The target is a phasin domain-containing protein from Halomonadaceae.

Target sequence: MSNATLDQATQQFESLFFAPARSYAALSLDYTEKLLAAQFDAVKAYSDVSLSQARAALDIKDAEGLRSYVEGQQKAAQDLSERLKDDAEKVVAMNQEFVQKSQKLAEDNLKAASKSTTKTTAK

Starting minibinder sequence: SFLEALRTELKIAIRIISAHKAVNVSLKNALKALLAKVEELAEEDEEYEELVEMLENIVEIYEETEEFAEEVLEDLEEALEEVEEAIHHH

This is the structural model for those sequences.
């Protein structure tokens, strides 16, 4: 009886703490991977725009060159603004999905722990 | 735990949007410097008045984008602060 109760308490501890932590770690790694990929893509886009505009600035030699540079900056500003809005929407959606899936995991784990606790008490 | 995992995801999200904002502010400041120079040129030559208007519009795009980024960061940072407070109480 004492050993069986101790084994059940150990199983309940793992069900309540270890399995949920492992499940959240797996979900977190999946979303971290997606977010880091998005960050990498954003840095590349910034680098491409920044380098393109820096090279365009080297070609400014007269009023016509200055106008061309300013027109390029207008396109760069519009593109970066759209990118930020898209990335912000993506990041917010990923966080919301993470919370929703985490709540589902929490509900499932609580149901499993409640069933395990009920069986232990019923004995 | 759920709260620690959520804290990690919120920190990454904040880093992404903060990097966007930092680049946006840097480009805005460079364009404001250019605008000031072109405004001096426009005092002497009407040809540059159209460029002043174009640069003013571009700076406005960067300012609006910065405000949007700040709003998103404010929401994420509030969520992070709530999560961190919950972690410290348990």

All structures and binding outcomes described here are computed predictions, not measurements.

## Mutant 1

Applied to the starting binder, Glu9Trp + Thr65Leu is predicted to be highly detrimental to binding. In the binder's first helix, Glu9 lies against target Tyr31, Leu35 and Phe98 and hydrogen-bonds to Thr32. Tryptophan keeps these partners and reaches target Ser28, but binder Ala5 loses touch with target Phe98. In the second helix, Leu65 cannot make threonine's hydrogen bond to target Ser81. The added bulk, the missing hydroxyl or both may be responsible.

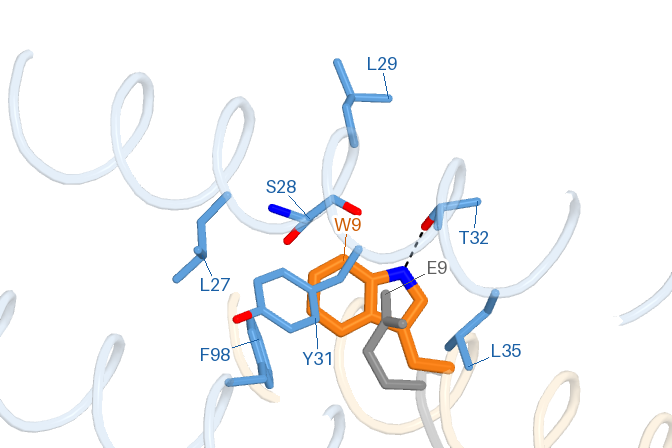
Glu9Trp near target Ser28, Thr32 and Phe98, with the old side chain in gray, the new one in orange and target residues in blue. Only one of the repeated predictions is pictured each time, with dashes for its possible hydrogen bonds; the description keeps to bonds found in a majority of the models.

## Mutant 2

Ile58Leu weakens predicted binding. In the second helix, Ile58 rests against target Val70, Gln73 and Gln74. Leucine loses Val70, and a new hydrogen bond from binder Tyr62 to target Gln73 does not compensate. Since the side chains are isomers, shape probably matters here.

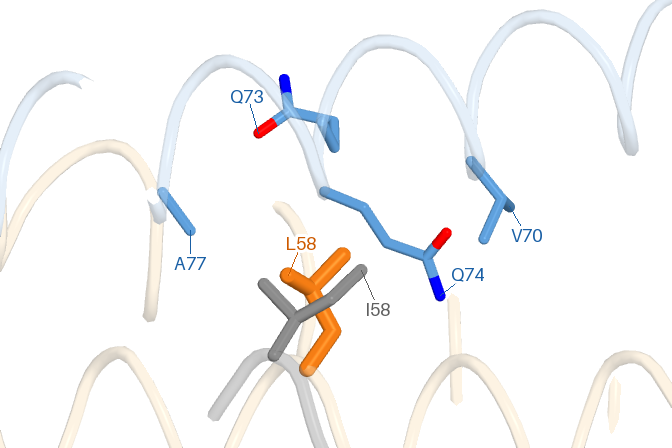
Ile58Leu beside target Val70, Gln73 and Gln74.

## Mutant 3

For Leu10Thr + Ile17Met + Leu27Ala, the prediction is that binding holds steady. Along the first helix, Thr10 turns a marginal contact with target Asn95 into a hydrogen bond, Met17 covers target Leu84 and Ala88 as isoleucine does, and Ala27 gives up a faint contact with target Leu80. These changes may be small or may cancel, and none is kept.

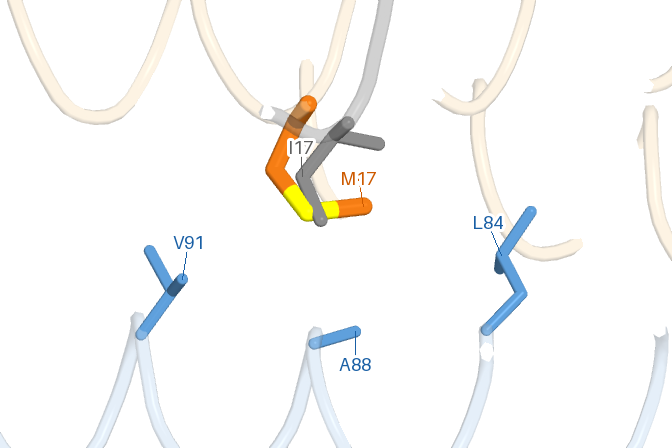
Ile17Met with target Leu84, Ala88 and Val91.

## Mutant 4

Modeling suggests that Ala13Val + Ile17Lys + Ile58Tyr greatly loosens binding relative to the starting design. The mutant cannot be placed reliably on the target, so its contacts are unknown. Originally, Ala13 faces target Val91, Ile17 meets target Leu84 and Ala88, and Ile58 meets target Val70. A charge or extra bulk could disrupt these nonpolar contacts, but no single mutation can be blamed.

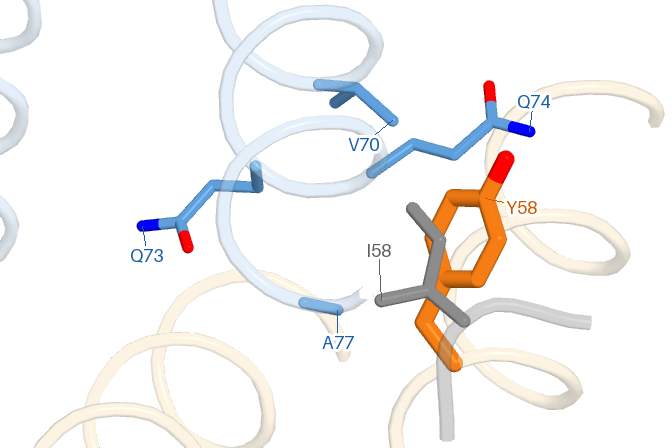
Ile58Tyr with target Val70, Gln73 and Ala77.

## Mutant 5

In the starting binder, Glu9Arg is predicted to be detrimental to binding. Arginine retains glutamate's contacts with target Tyr31, Thr32, Leu35 and Phe98 and, like tryptophan, adds a hydrogen bond to the backbone of target Ser28. The contacts alone do not explain the loss, though a longer or positively charged side chain may fit poorly.

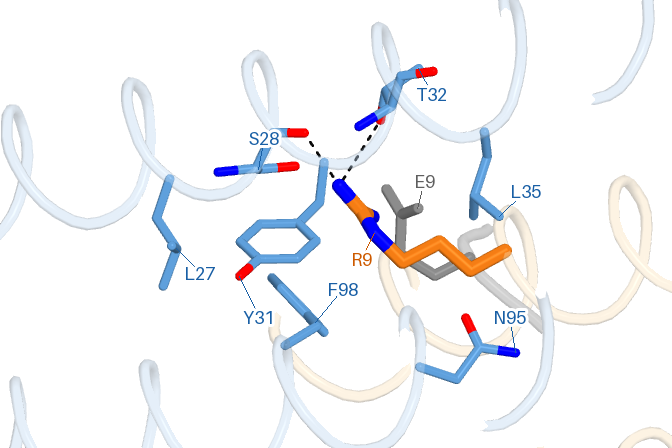
Glu9Arg among target Ser28, Tyr31, Thr32 and Phe98.

## Mutant 6

Glu9Asn + Leu31Ser improves predicted binding. Asn9 keeps the hydrogen bond to target Thr32 and the contact with Leu35 while withdrawing from target Tyr31 and Phe98. Farther along the first helix, Ser31 only grazes target Gln73, which leucine contacts fully, and binder Tyr62 gains a hydrogen bond to that glutamine.

A short, neutral residue at position 9 may avoid holding a charge near nonpolar groups, and would fit the poor showing of the larger replacements. Its effect cannot be separated from that of Ser31, however. Both mutations pass into the best design so far.

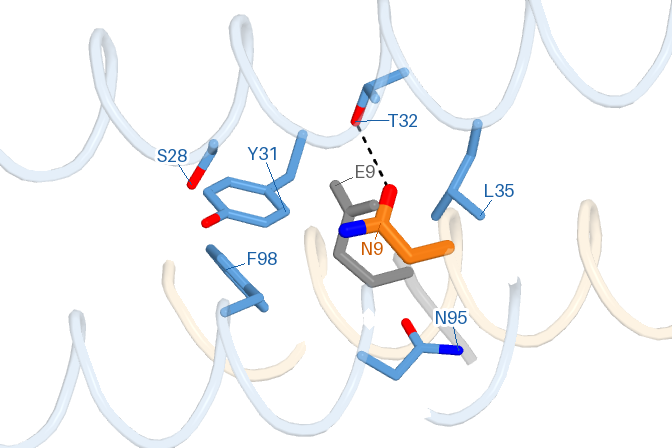
Glu9Asn near target Thr32, Leu35 and Phe98.

## Mutant 7

With His20Gln + Ser31Thr + Tyr48Met, computed binding stays about level. Midway along the first helix, His20 touches target Tyr46 and Leu84 and hydrogen-bonds to the backbone of Leu80. Glutamine bonds instead to target Tyr46 and Asp87. Binder Thr31 still skims target Gln73, and Met48 preserves the contact with target Leu66. The rearranged hydrogen bonds bring no evident advantage, and the mutant is set aside.

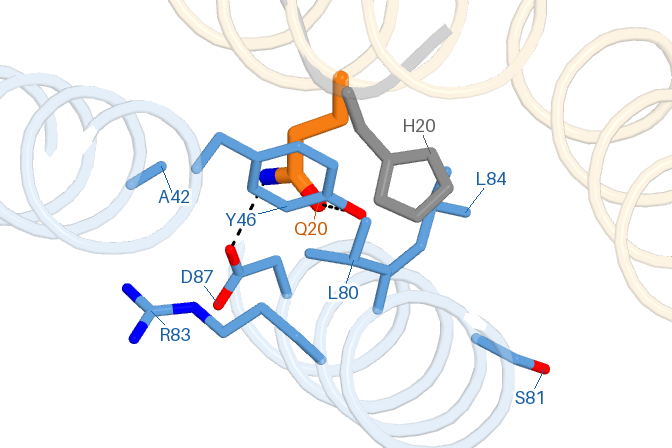
His20Gln among target Tyr46, Leu80, Leu84 and Asp87.

## Mutant 8

The modeled complex suggests that Leu34Val does not appreciably change binding from the best design so far. Late in the first helix, Leu34 spans target Leu66 and Tyr69. The shorter valine reaches only Tyr69, but binder Val38 now meets target Leu66, perhaps making up the difference. Leucine stays.

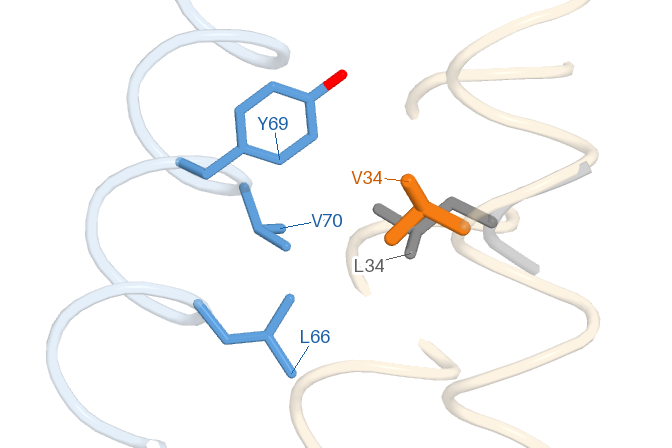
Leu34Val beside target Leu66 and Tyr69.

## Mutant 9

Applied to this binder, Ile61Arg is predicted to be neutral. Arginine preserves this second-helix position's contact with target Ala77 and adds a hydrogen bond to Gln78. The cost of ordering a flexible side chain and displacing water may offset that bond. The mutation is not retained.

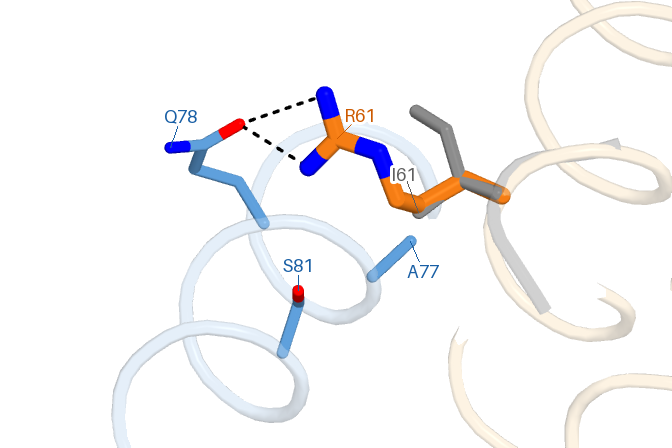
Ile61Arg with target Ala77, Gln78 and Ser81.

## Mutant 10

Phe2Ser + Ala13Ser + Leu34Val strengthens computed binding. Near the binder's amino terminus, Phe2 lies against target Phe98, Val99 and Ser102, whereas serine hardly engages the target. Ser13 keeps alanine's contact with target Val91 and adds a hydrogen bond to Asn95, which binder Leu6 now also touches. Val34 again leaves target Leu66 to binder Val38.

Because Leu34Val alone is neutral, the gain probably involves one or both serines. Ser13 offers a plausible reason, supplying a polar partner with little added bulk. This triple mutant becomes the best design so far.

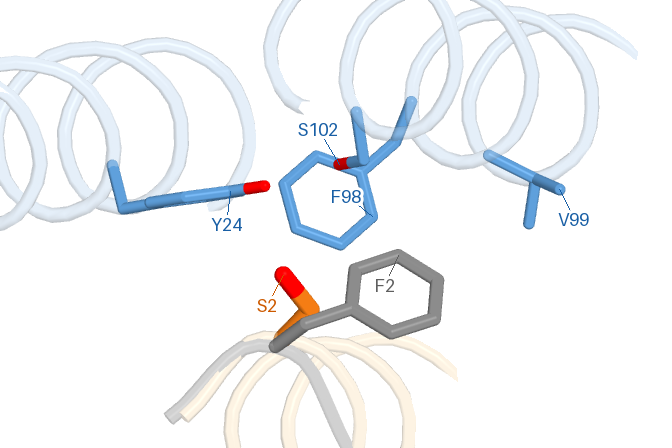
Phe2Ser near target Tyr24, Phe98, Val99 and Ser102.

## Mutant 11

The predicted result for Ala5Ser + Ile12Phe + Phe68Leu is that binding holds steady. Ser5 stays against target Phe98 and gains a hydrogen bond to Ser28, while Phe12 covers target Leu35, Leu36 and Gln39 as isoleucine does. However, Leu68 loses target Ala88, and binder Asn9 loses its bond to target Thr32. Gains and losses may balance, and the design is left unchanged.

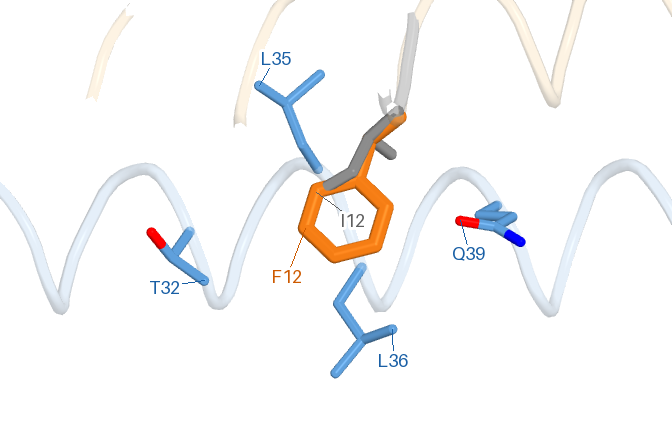
Ile12Phe with target Leu35, Leu36 and Gln39.

## Mutant 12

Compared with the best design so far, Val34Ile leaves modeled binding essentially unchanged. Both side chains lean on target Tyr69, and the extra carbon finds no new partner. The position appears to accept several aliphatic residues, and valine remains.

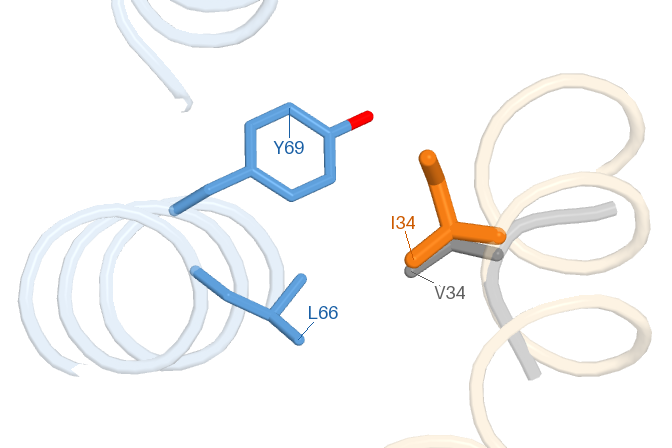
Val34Ile near target Leu66 and Tyr69.

## Mutant 13

In this binder, Ala19Ile is expected to be neutral for binding. Alanine, in the first helix, touches target Tyr46, whereas isoleucine only brushes target Gln39 and Val43. Binder Arg15 also picks up target Gln39. The larger side chain seems to find no pocket to fill and is not kept.

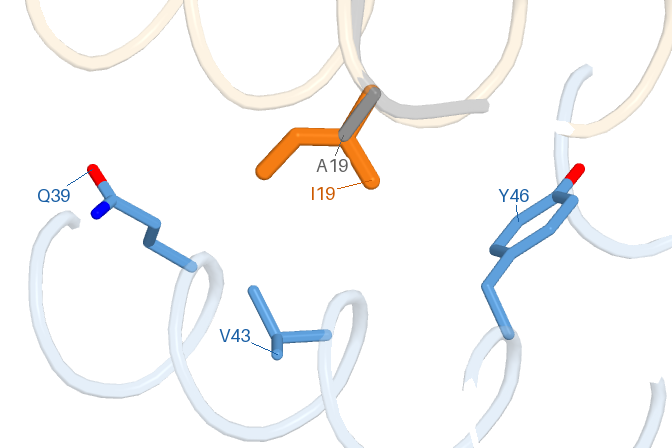
Ala19Ile with target Gln39, Val43 and Tyr46.

## Mutant 14

His20Gly improves predicted binding. In the best design so far, histidine contacts target Arg83 and Leu84 and hydrogen-bonds to Asp87. Glycine makes only glancing contacts, but its helical neighbors gain partners: binder Ile16 meets target Asp87, and binder Val23 meets target Ser50. Binder Phe68, meanwhile, loses target Leu84.

Glycine usually destabilizes a helix, yet removing this side chain may let the surrounding surface settle closer to the target. As the only mutation, it earns the credit and is carried forward.

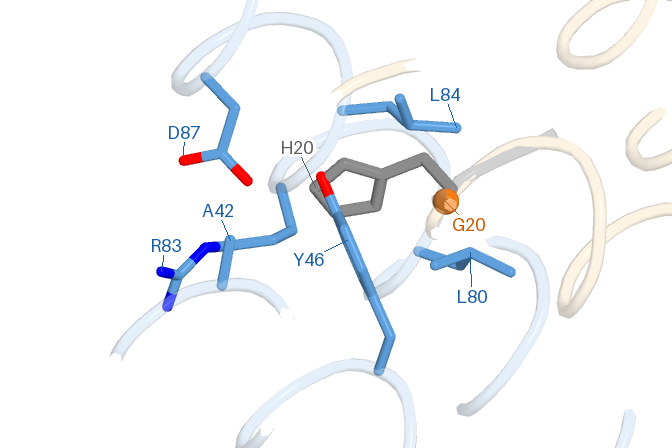
His20Gly among target Tyr46, Arg83, Leu84 and Asp87.

## Mutant 15

For Leu6Tyr + Met54Glu, predicted binding remains about the same. Tyr6 inherits leucine's contacts with target Asn95, Phe98 and Val99. In the second helix, Glu54 keeps target Val70 but loses Glu71, possibly through charge repulsion, and the salt bridge from binder Glu50 to target Arg67 disappears. These losses seem tolerable in this combination, but neither mutation is adopted.

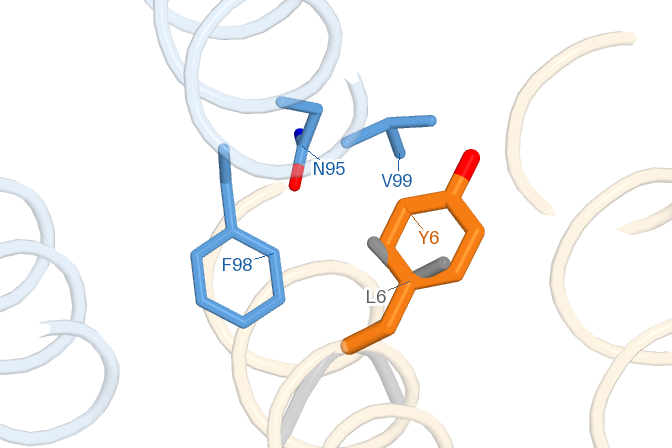
Leu6Tyr beside target Asn95, Phe98 and Val99.

## Mutant 16

The modeled complex suggests that Ile12Thr + Glu50Tyr binds about as well as the best design so far. The smaller Thr12 retains target Leu35 and Gln39 but not Leu36, and binder Asn9 loses its bond to target Thr32. Tyr50 replaces the salt bridge to target Arg67 with a hydrogen bond and close contact, which may serve equally well. The design stays as it is.

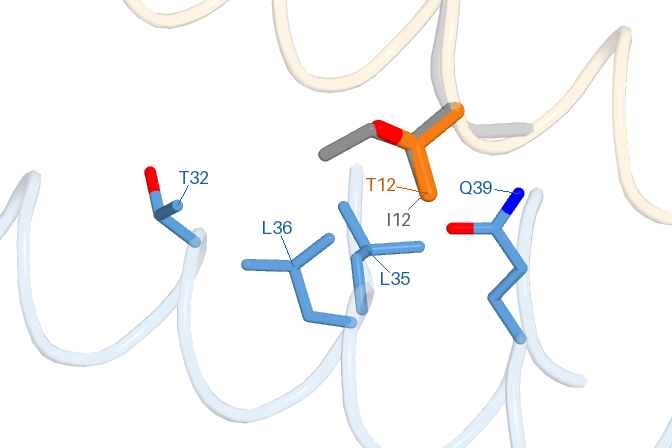
Ile12Thr with target Leu35, Leu36 and Gln39.

## Mutant 17

Applied to this binder, Ser2Thr + Gly20Ser + Leu55Phe is predicted to harm binding. Thr2 firms up a contact with target Phe98, Ser20 hydrogen-bonds to target Tyr46 and touches Leu84, and Phe55 extends from target Val70 to Leu66 and Tyr69. Yet binder Leu6, Ala19 and Val23 lose target Asn95, Tyr46 and Ser50, respectively. Each replacement is larger, so any of them might hold the surfaces apart. All are discarded.

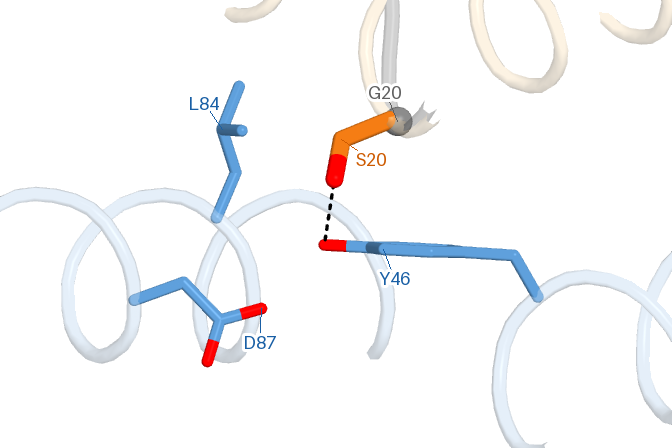
Gly20Ser near target Tyr46, Leu84 and Asp87.

## Mutant 18

Ile16Leu + Ala30Lys + Val34Met has no clear effect on predicted binding. Leu16 adds target Ala42 and Tyr46 to isoleucine's contacts with Ala38, Gln39 and Asp87. Lys30 lacks even alanine's faint contacts, and Met34 reaches target Leu66 as well as Tyr69. Binder Ala19 and Val23 again lose target Tyr46 and Ser50, so contact seems merely redistributed. These mutations are not kept.

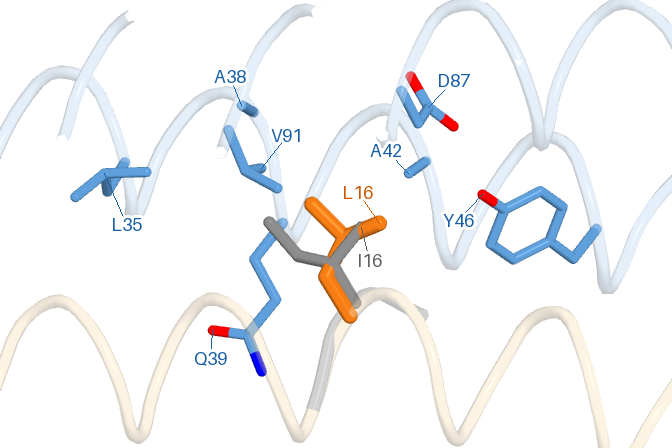
Ile16Leu among target Ala38, Gln39, Ala42, Tyr46 and Asp87.

## The final design

The best design overall is mutant 14, which carries Phe2Ser + Glu9Asn + Ala13Ser + His20Gly + Leu31Ser + Leu34Val. It is predicted to bind far better than the starting design, and its interface is modeled with confidence.

Final sequence: SSLEALRTNLKISIRIISAGKAVNVSLKNASKAVLAKVEELAEEDEEYEELVEMLENIVEIYEETEEFAEEVLEDLEEALEEVEEAIHHH

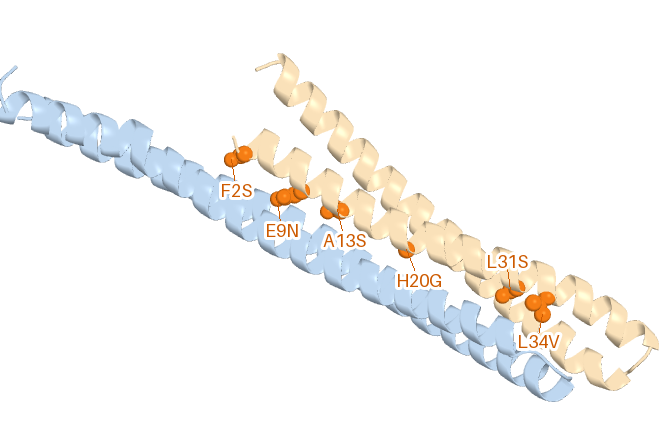
The final complex, with the target in pale blue, the binder in pale orange and side chains that differ from the start as orange spheres.

The predictions favor a long, mostly nonpolar face built from both binder helices. In the first, Leu6 meets target Phe98 and Val99, Ile12 and Ile16 cover the target from Leu35 to Gln39, and Ile17 meets target Leu84 and Ala88. In the second, Leu51, Met54, Leu55 and Ile58 surround target Val70, while Phe68 and Val72 cover target Ala88. Isoleucine is preferred to leucine at binder position 58, whereas positions 12, 34, 50 and 61 appear more permissive.

Within this face, the predictions favor small residues, most clearly glycine at binder position 20. Short polar side chains at positions 9 and 13 hydrogen-bond to target Thr32 and Asn95, although their support, like that for serine at positions 2 and 31, comes from combined mutations. Binder Tyr62 and Thr65 supply hydroxyls for target Gln73 and Ser81.

The predictions argue against arginine at binder position 9. With less certainty, because the mutations occur in groups, they also disfavor Trp9, Leu65, a charge at position 17 and added bulk at positions 20, 55 and 58. An extra contact or hydrogen bond is not enough by itself: this target appears to prefer side chains that fit while letting their neighbors stay in contact.